# Shaping a nanobody against an integrase DNA-binding domain

A largely helical surface that mixes hydrophobic side chains with acids and amides poses a double problem: a binder must cover the nonpolar parts while finding partners for the polar groups it takes away from water. The target here, an integrase DNA-binding domain-containing protein from Gammaproteobacteria, offers such a surface.

Target: MPLTDTAIRNAKPADKARKQFDGGGLYLEVAPSGGKWWRLKYRYGGKEKRLSLGVYPDVPLKDARERRDEARKLLANDIDPSEHRQAQKAAKEDRVANSFEAGAKVTSLHENRSA

Starting nanobody: QVQLVESGGGLVQAGGSLRLSCAASGSISSYNHMGWYRQAPGKQRELVATISSSGSTNYADSVKGRFTISRDNAKNTVYLQMNSLKPEDTAVYYCRHIQFPRRGLPDYWGQGTQVTVSS

Structure prediction before any mutation:
């Protein structure tokens, strides 16, 4: 049931948004307008949530899978991936506002690393 | 480096209350997650509650409605208010602190504080 590049390219819009799942909660959402969005369906705190992982083709299948895997590492550590993203954005804006551009840094979760 | 110091554990009768504190010191980023985990004898360590820098919380089902996690970001301290305590809440309670630098997930644990609930 995993997605292929051919299936993604050939995905056709319909009257309502359509979902095609790759696994591990990752799916491609095809909007009625034809836009193709990567989403992650996950559970946190007993609630079902979703996270946007980018837009096809700017984010290809391989990169979408990497982003899913990064988010799933956060979940394994009891961290909500959507809240993590919001908090990183807020922290980045605070650093720029307070530090006169003392090096913009990208905070990221490295694959294959453990605490 | 981050150091964590828990306090507030002890012996309490069932139905009673305790308040745990965990003070973080050292090189602490403004964005971090803190939480409480517990380990009873012969069992695996389990999640009790977490709280983000923005104040969002998550609780294990077994403690919902009885325990409240909170934090004071100015003091880098996280609290666990434990009400309606039961003998099954007896465990060593550990504070956890996770930071998000450019690489990795630095993960720090306190030494633990014993909570004993007598029937």
């Amino acid at each position: 049931m995993p997605l292929t590049d051919t299936a993604i390219r050939n995905a056709k819009p319909a009257d309502k948004a359509r979902k095609q799942f790759d696994g591990g909660g990752l799916y491609l959402e095809v909007a009625p307008s034809g836009g193709k969005w990567w989403r992650l369906k996950y559970r946190y705190g007993g609630k079902e949530k979703r996270l946007s992982l980018g837009v096809y083709p700017d984010v290809p299948l391989k990169d979408a899978r990497e982003r899913r895997d990064e988010a799933r590492k956060l979940l394994a550590n009891d961290i909500d991936p959507s809240e993590h993203r919001q908090a990183q954005k807020a922290a980045k804006e605070d650093r720029v506002a307070n530090s006169f551009e003392a090096g913009a840094k990208v905070t990221s979760l490295h694959e294959n690393r453990s605490a | 480096q981050v150091q964590l110091v828990e306090s507030g554990g002890g012996l309490v009768q069932a139905g009673g209350s305790l308040r745990l504190s965990c003070a973080a010191s050292g090189s602490i980023s403004s964005y971090n997650h803190m939480g409480w985990y517990r380990q009873a004898p012969g069992k695996q360590r389990e999640l009790v509650a977490t709280i983000s820098s923005s104040g969002s919380t998550n609780y294990a089902d077994s403690v919902k409605g009885r325990f409240t996690i909170s934090r004071d970001n100015a003091k880098n301290t996280v609290y666990l208010q434990m009400n309606s305590l039961k003998p099954e809440d007896t465990a060593v309670y550990y504070c956890r602190h996770i930071q998000f630098p450019r690489r990795g997930l630095p993960d720090y644990w306190g030494q633990g504080t014993q909570v004993t609930v007598s029937s």

Nothing here is measured in a laboratory; structures and outcomes alike are computed predictions. Residues are numbered sequentially along each chain, without an antibody numbering scheme. Each mutant is made from, and compared with, the best design so far, called the template. Substitutions always belong to the binder, mostly in its binding loops, CDR1 to CDR3.

## Y31→S, R96→S, G104→S

Introducing these three serines is predicted to be severely damaging. In the template, Y31 in CDR1 rests on target A87, R96 in CDR3 hydrogen-bonds to target N77, and nearby G104 makes no lasting contact. Serine probably lacks the reach of tyrosine or arginine, but the mutant has no reliable pose to examine.

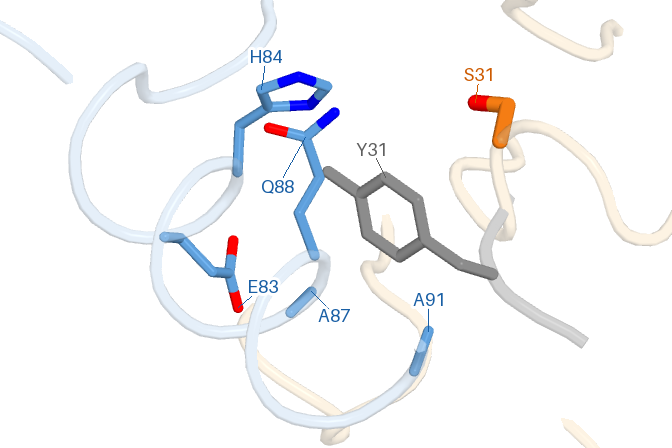
Y31→S is overlaid on the template's pose near target A87, with the old side chain gray, the new one orange and target residues blue. Only one of the repeated predictions is pictured each time, with dashes for its possible hydrogen bonds; the text counts only contacts that most of the models share.

## Y31→I, S52→I, F100→L

This aliphatic trio is predicted to be damaging, and its binding mode is uncertain. It removes the rings that meet target A87 (Y31) and target I79 and H84 (F100, in CDR3). In CDR2, isoleucine cannot donate the hydrogen bond that S52 gives target E83.

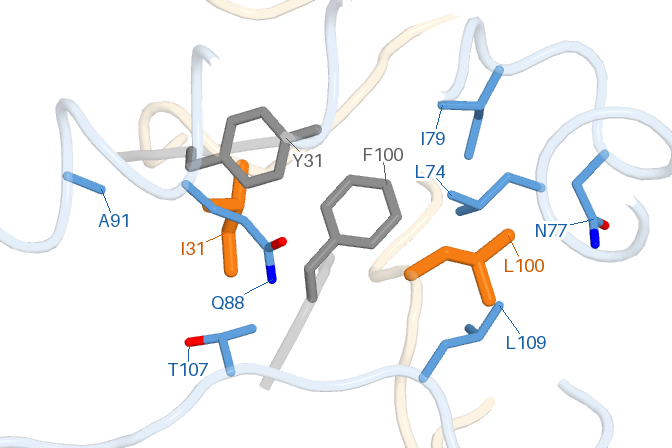
F100→L and Y31→I are overlaid on the template's pose with target I79, Q88 and A91.

## H33→Q, S52→N, L105→F

Together, these substitutions are predicted to be advantageous, and the mutant becomes the template. The pose shifts. In CDR1, H33 leaned on target I79, whereas Q33 hydrogen-bonds to the backbone of target D78. N52 keeps a bond to target E83. In CDR3, F105 extends leucine's coverage of target L74 and N77 to I79, plausibly because a broad ring suits this partly hydrophobic patch. The binder's P101 backbone also gains a bond to target Q88. No single substitution can be credited.

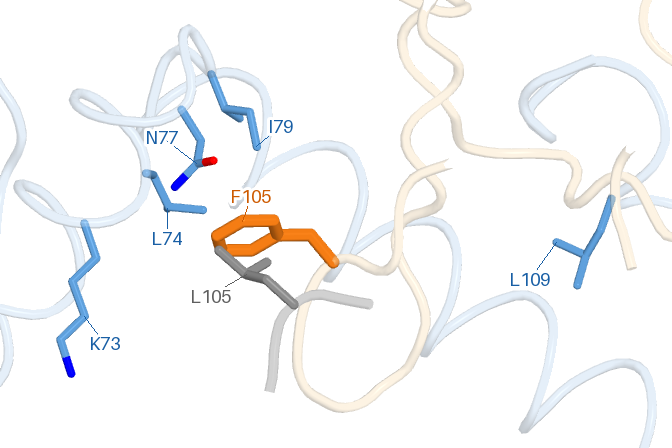
L105→F is shown with target L74, N77 and I79.

## R96→H, F100→S, P101→Q

Rewriting CDR3 this way is predicted to be highly damaging, leaving no dependable pose. Histidine may be too short to copy R96's bonds to the side chain and backbone of target N77. Serine gives up F100's cover over target I79 and H84, and losing proline may loosen the loop that bonds to target Q88.

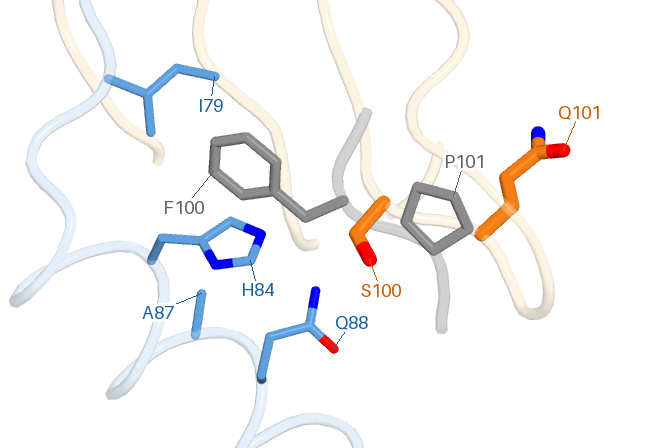
F100→S and P101→Q are overlaid on the template's pose near target I79, H84 and Q88.

## S30→T, Y31→E, S56→Y

This mutant is predicted to be advantageous and takes over as template. In a shifted pose, T30 in CDR1 touches target A91, where serine had no steady partner. Y31 lay along target A87, A90 and A91 and bonded to D94; E31 instead bonds to target H84 and sits against A87 and Q88. In CDR2, Y56 trades serine's hydrogen bond to target E83 for packing against it. The new contacts apparently outweigh the losses, which include P101's bond to target Q88.

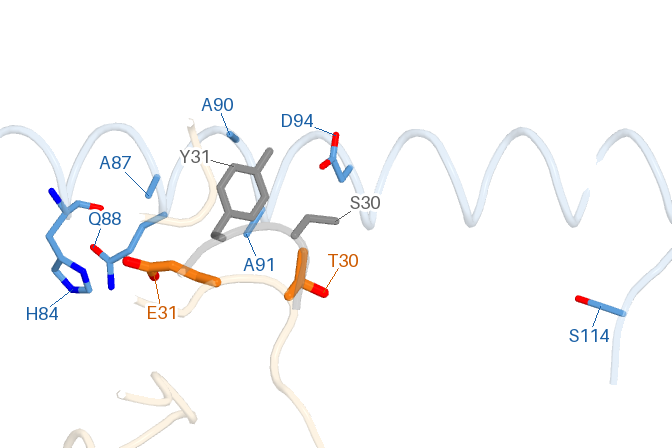
Y31→E and S30→T are shown with target H84, A87, Q88 and A91.

## T50→L, S54→G, F105→W

The combination is predicted to be very damaging, and no trustworthy pose emerges. In CDR2, T50 only grazes target Y44 and D78, while S54 rests on target A87, a contact glycine has no side chain to make. Tryptophan may be too bulky for F105's place among target K73, L74, N77 and I79.

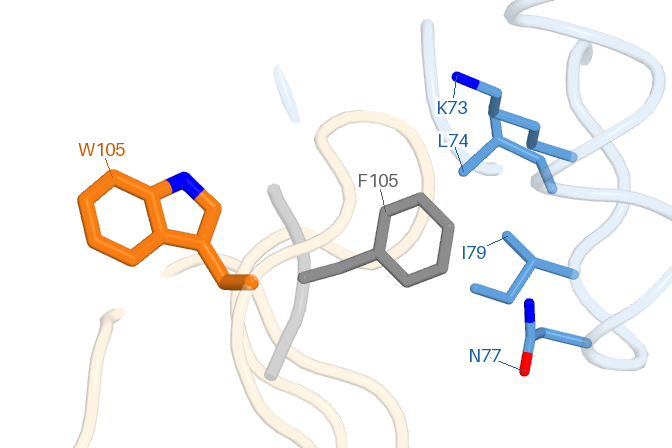
F105→W is overlaid on the template's pose beside target K73, L74, N77 and I79.

## Y56→F, R96→S, I98→L

These changes are predicted to be strongly damaging, with no settled pose. Two are conservative: F56 retains the ring that lay on target E83, and L98 in CDR3 reshapes a hydrophobic contact with target I79. Suspicion therefore falls on losing R96's bonds to target N77, although that change is not isolated.

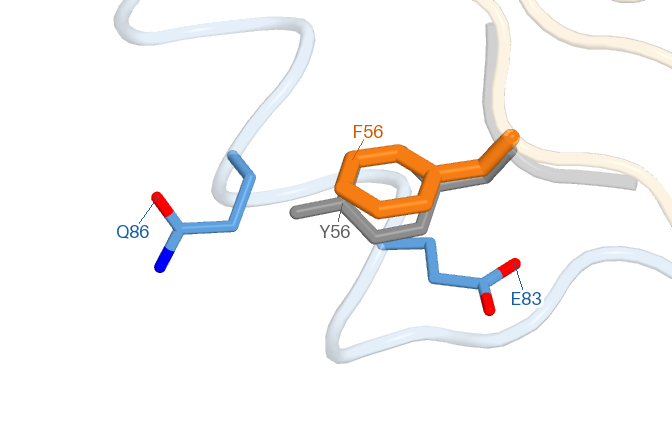
Y56→F is overlaid on the template's pose near target E83 and Q86.

## E31→I, Q33→V, Y56→S

Here the substitutions are predicted to be severely damaging. The binder repositions: I31 lies on target I79 and H84 without glutamate's hydrogen bond, V33 meets target N77 instead of bonding to the D78 backbone, and S56 leaves target E83 to bond to D78. Framework residue Y37 loses its hold on target D78. New CDR3 backbone bonds to target H84 apparently cannot compensate.

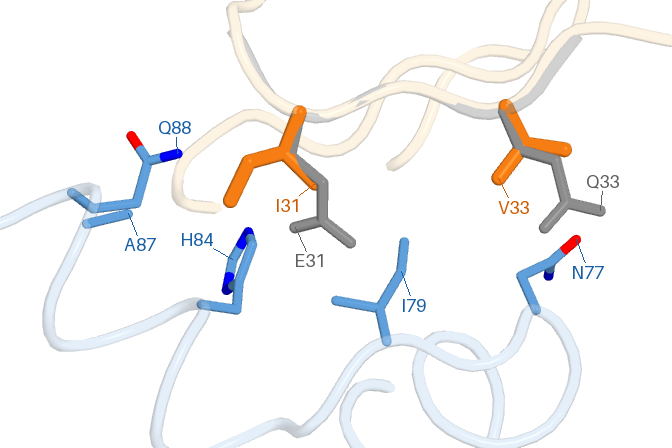
E31→I and Q33→V are shown near target N77, I79 and H84, with the old binder laid onto the new pose.

## E31→Y, N52→Y, Y56→S

This set is predicted to be advantageous and supplies the next template. Positions 31 and 56 regain their starting residues. As the pose adjusts, Y31 leaves glutamate's bond to target H84 behind, lying along A87, A90 and A91 and bonding to D94. S56 exchanges packing for a hydrogen bond to target E83, which binder S54 also bonds.

Where N52 bonded to the backbone of target E83, Y52 packs against target Y44 and E83 and hydrogen-bonds to Y44 and the D80 backbone. A ring tipped with a hydroxyl seems well suited to this mixed surface, though the gain belongs to the whole set.

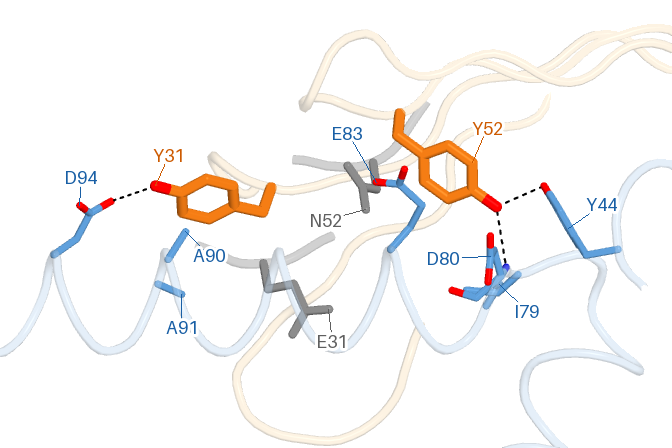
E31→Y and N52→Y are shown with target Y44, D80, E83, A91 and D94.

## Y52→F, R96→V, F100→L

Making these swaps is predicted to be highly damaging, and the pose becomes unreliable. F52 lacks the hydroxyl for bonding to target Y44 and D80. Valine cannot reproduce R96's bond to the target N77 backbone or the salt bridge it forms with D78 in this template. Leucine offers target I79, H84 and A87 less surface than F100.

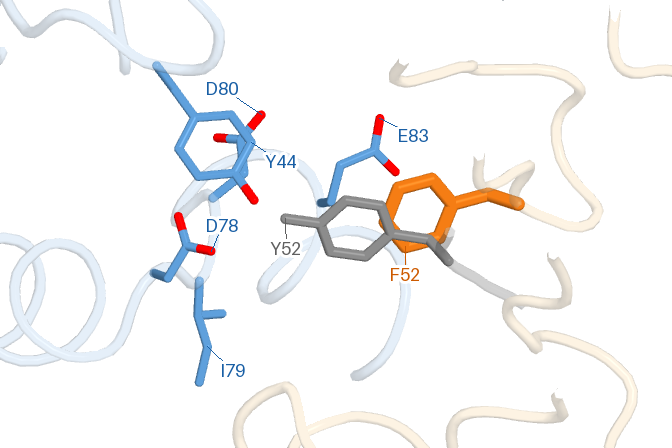
Y52→F is shown with target Y44, D80 and E83.

## T50→S, S56→K, F105→H

The mutant is predicted to be very damaging. Position 50 still only brushes target Y44. K56, despite its complementary charge, merely packs against target E83, losing serine's hydrogen bond. H105 keeps target L74 and I79 and bonds to H84, but releases K73 and N77. A smaller, polar ring may cover this patch less well.

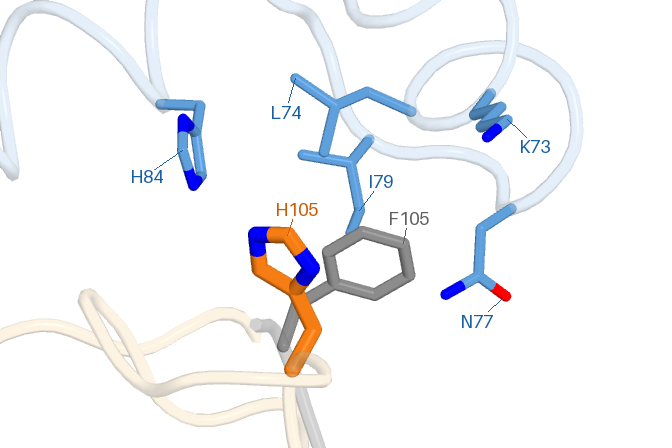
F105→H is shown with target K73, L74, N77, I79 and H84.

## Y52→I, F100→S, F105→L

Removing these three rings is predicted to be strongly damaging, with no credible pose. Isoleucine cannot make Y52's bonds to target Y44 and D80, and both CDR3 changes reduce the cover around target I79. Leucine at 105 was compatible with a pose in the starting design, so it is unlikely to be the whole explanation.

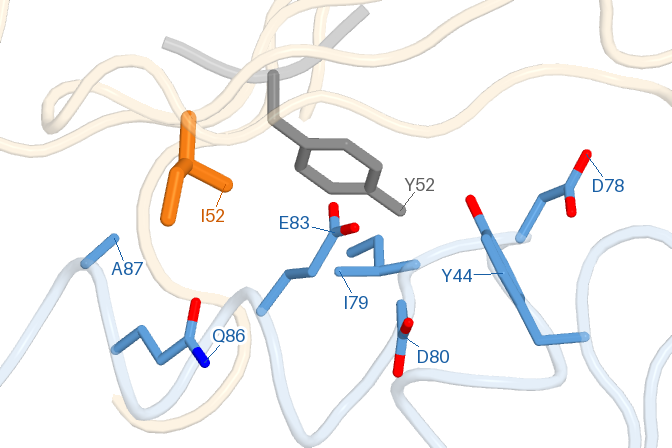
Y52→I is shown with target Y44, D80 and E83.

## R96→T, F100→A, F105→L

Shrinking these CDR3 side chains is predicted to be severely damaging. No firm pose remains, probably because the salt bridge to target D78 and much of the packing around target I79 are removed together.

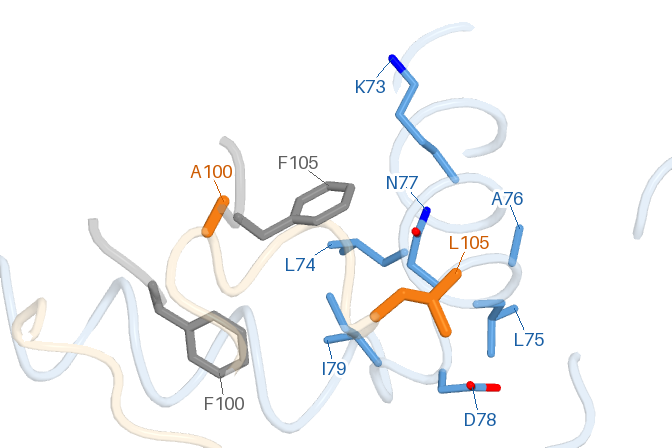
F105→L and F100→A are overlaid on the template's pose near target L74, N77 and I79.

## F100→E, P101→S, R102→E

This more acidic CDR3 is predicted to be highly damaging and yields no clear pose. R102 sits near target R95, so reversing its charge could relieve repulsion. However, E100 puts a carboxylate where a ring covered target I79, and S101 may relax the backbone that bonds to target Q88.

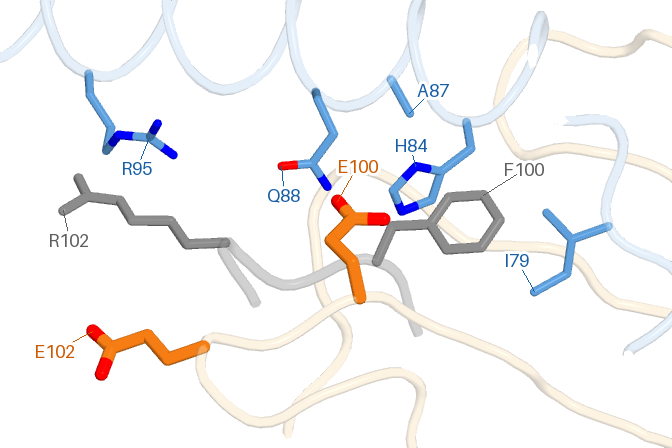
F100→E and R102→E are overlaid on the template's pose with target I79, H84 and R95.

## Y31→G, F100→S, R102→K

Combined, these are predicted to be very damaging, leaving the pose unresolved. Glycine abandons Y31's contacts from target A87 to D94, and serine strips F100's ring from target I79, H84 and A87. Lysine retains the positive charge that lay near target R95.

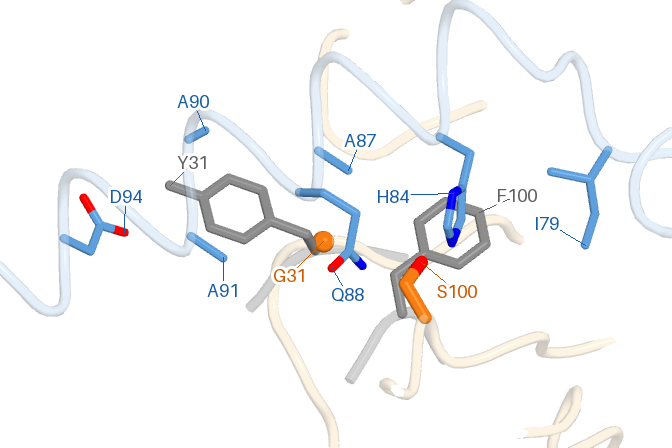
Y31→G and F100→S are overlaid on the template's pose near target I79, H84, A87 and D94.

## Y31→F, Y52→F, F105→Y

Removing two hydroxyls and adding another is predicted to be strongly damaging. In a shifted pose, F31 keeps target A87 and A90 but loses A91 and the bond to D94. F52 retains only packing on target E83. Y105 holds target L74 and I79 but loses K73 and N77. All three positions remain aromatic, suggesting that hydroxyl placement matters as well as the rings.

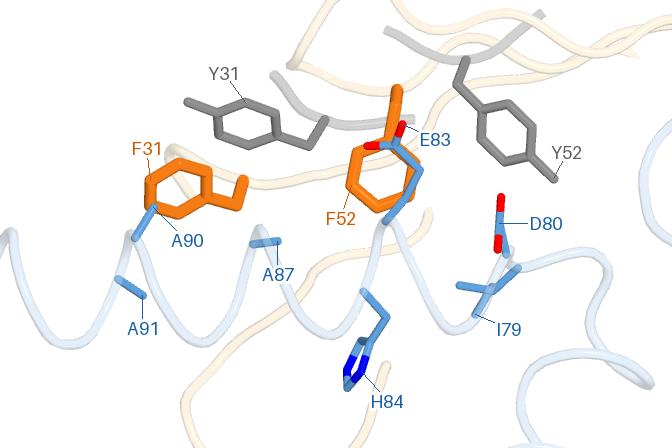
Y52→F and Y31→F are shown with target D80, E83, A87 and A90.

## Y52→H, S54→G, R102→Y

These substitutions are predicted to be severely damaging. As the binder moves, H52 loses tyrosine's bonds and only skims target E83 and A87, while G54 gives up serine's bond to E83. Y102 removes the like charge near target R95 but scarcely reaches target E111 and N112. Any electrostatic relief seems outweighed by the CDR2 losses.

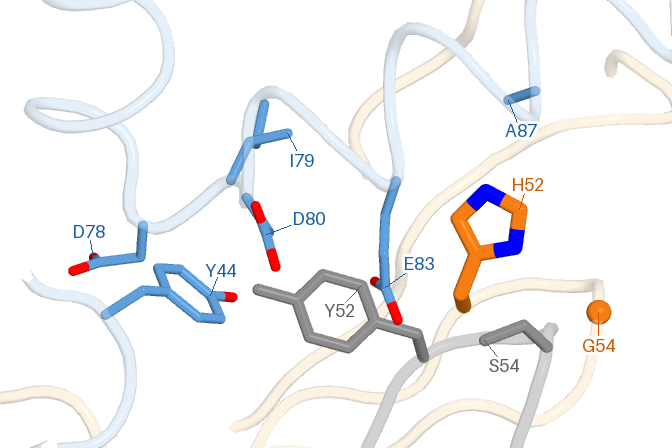
Y52→H and S54→G are shown with target Y44, D80, E83 and A87.

## What this target wants from a binder

The best design is the template produced by E31→Y, N52→Y and Y56→S. Its net changes are S30→T, H33→Q, S52→Y and L105→F, and it is predicted to be far better than the start, with a confidently modelled interface.

Final nanobody: QVQLVESGGGLVQAGGSLRLSCAASGSISTYNQMGWYRQAPGKQRELVATIYSSGSTNYADSVKGRFTISRDNAKNTVYLQMNSLKPEDTAVYYCRHIQFPRRGFPDYWGQGTQVTVSS

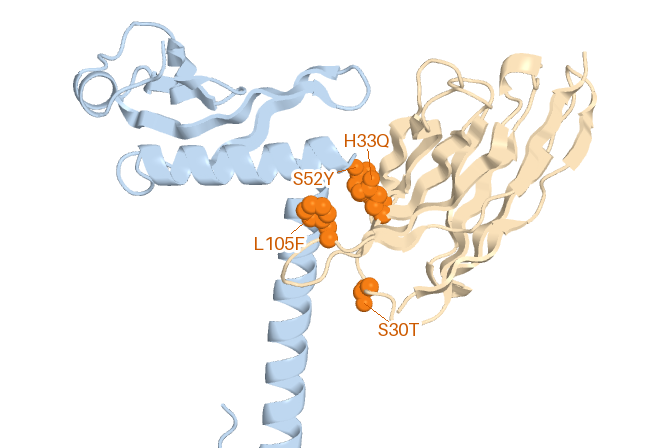
The final complex shows the target in pale blue, the binder in pale orange and side chains that differ from the start as orange spheres.

The predictions favor hydrophobic cover around target I79 from binder I98, F100 and F105, with the phenylalanines extending to target H84 and L74. Alongside, they favor polar partners for target N77 and D78: the long, positive R96, the amide of Q33 and framework Y37.

Tyrosines at binder positions 31 and 52 combine packing with hydrogen bonds, the first to target D94 and the second to target Y44 and the D80 backbone. Small hydroxyl side chains at 54 and 56 suit target E83. Positions 31 and 56 allow alternatives, since glutamate and tyrosine there appeared together in an improved mutant.

The predictions disfavor replacing R96 or F100, as every mutant that did so lost a reliable pose. They also discourage removing the hydroxyls of Y31 and Y52, making position 105 polar, or sacrificing contacts to relieve the charge at 102. Because substitutions always came in groups, each of these preferences remains an inference.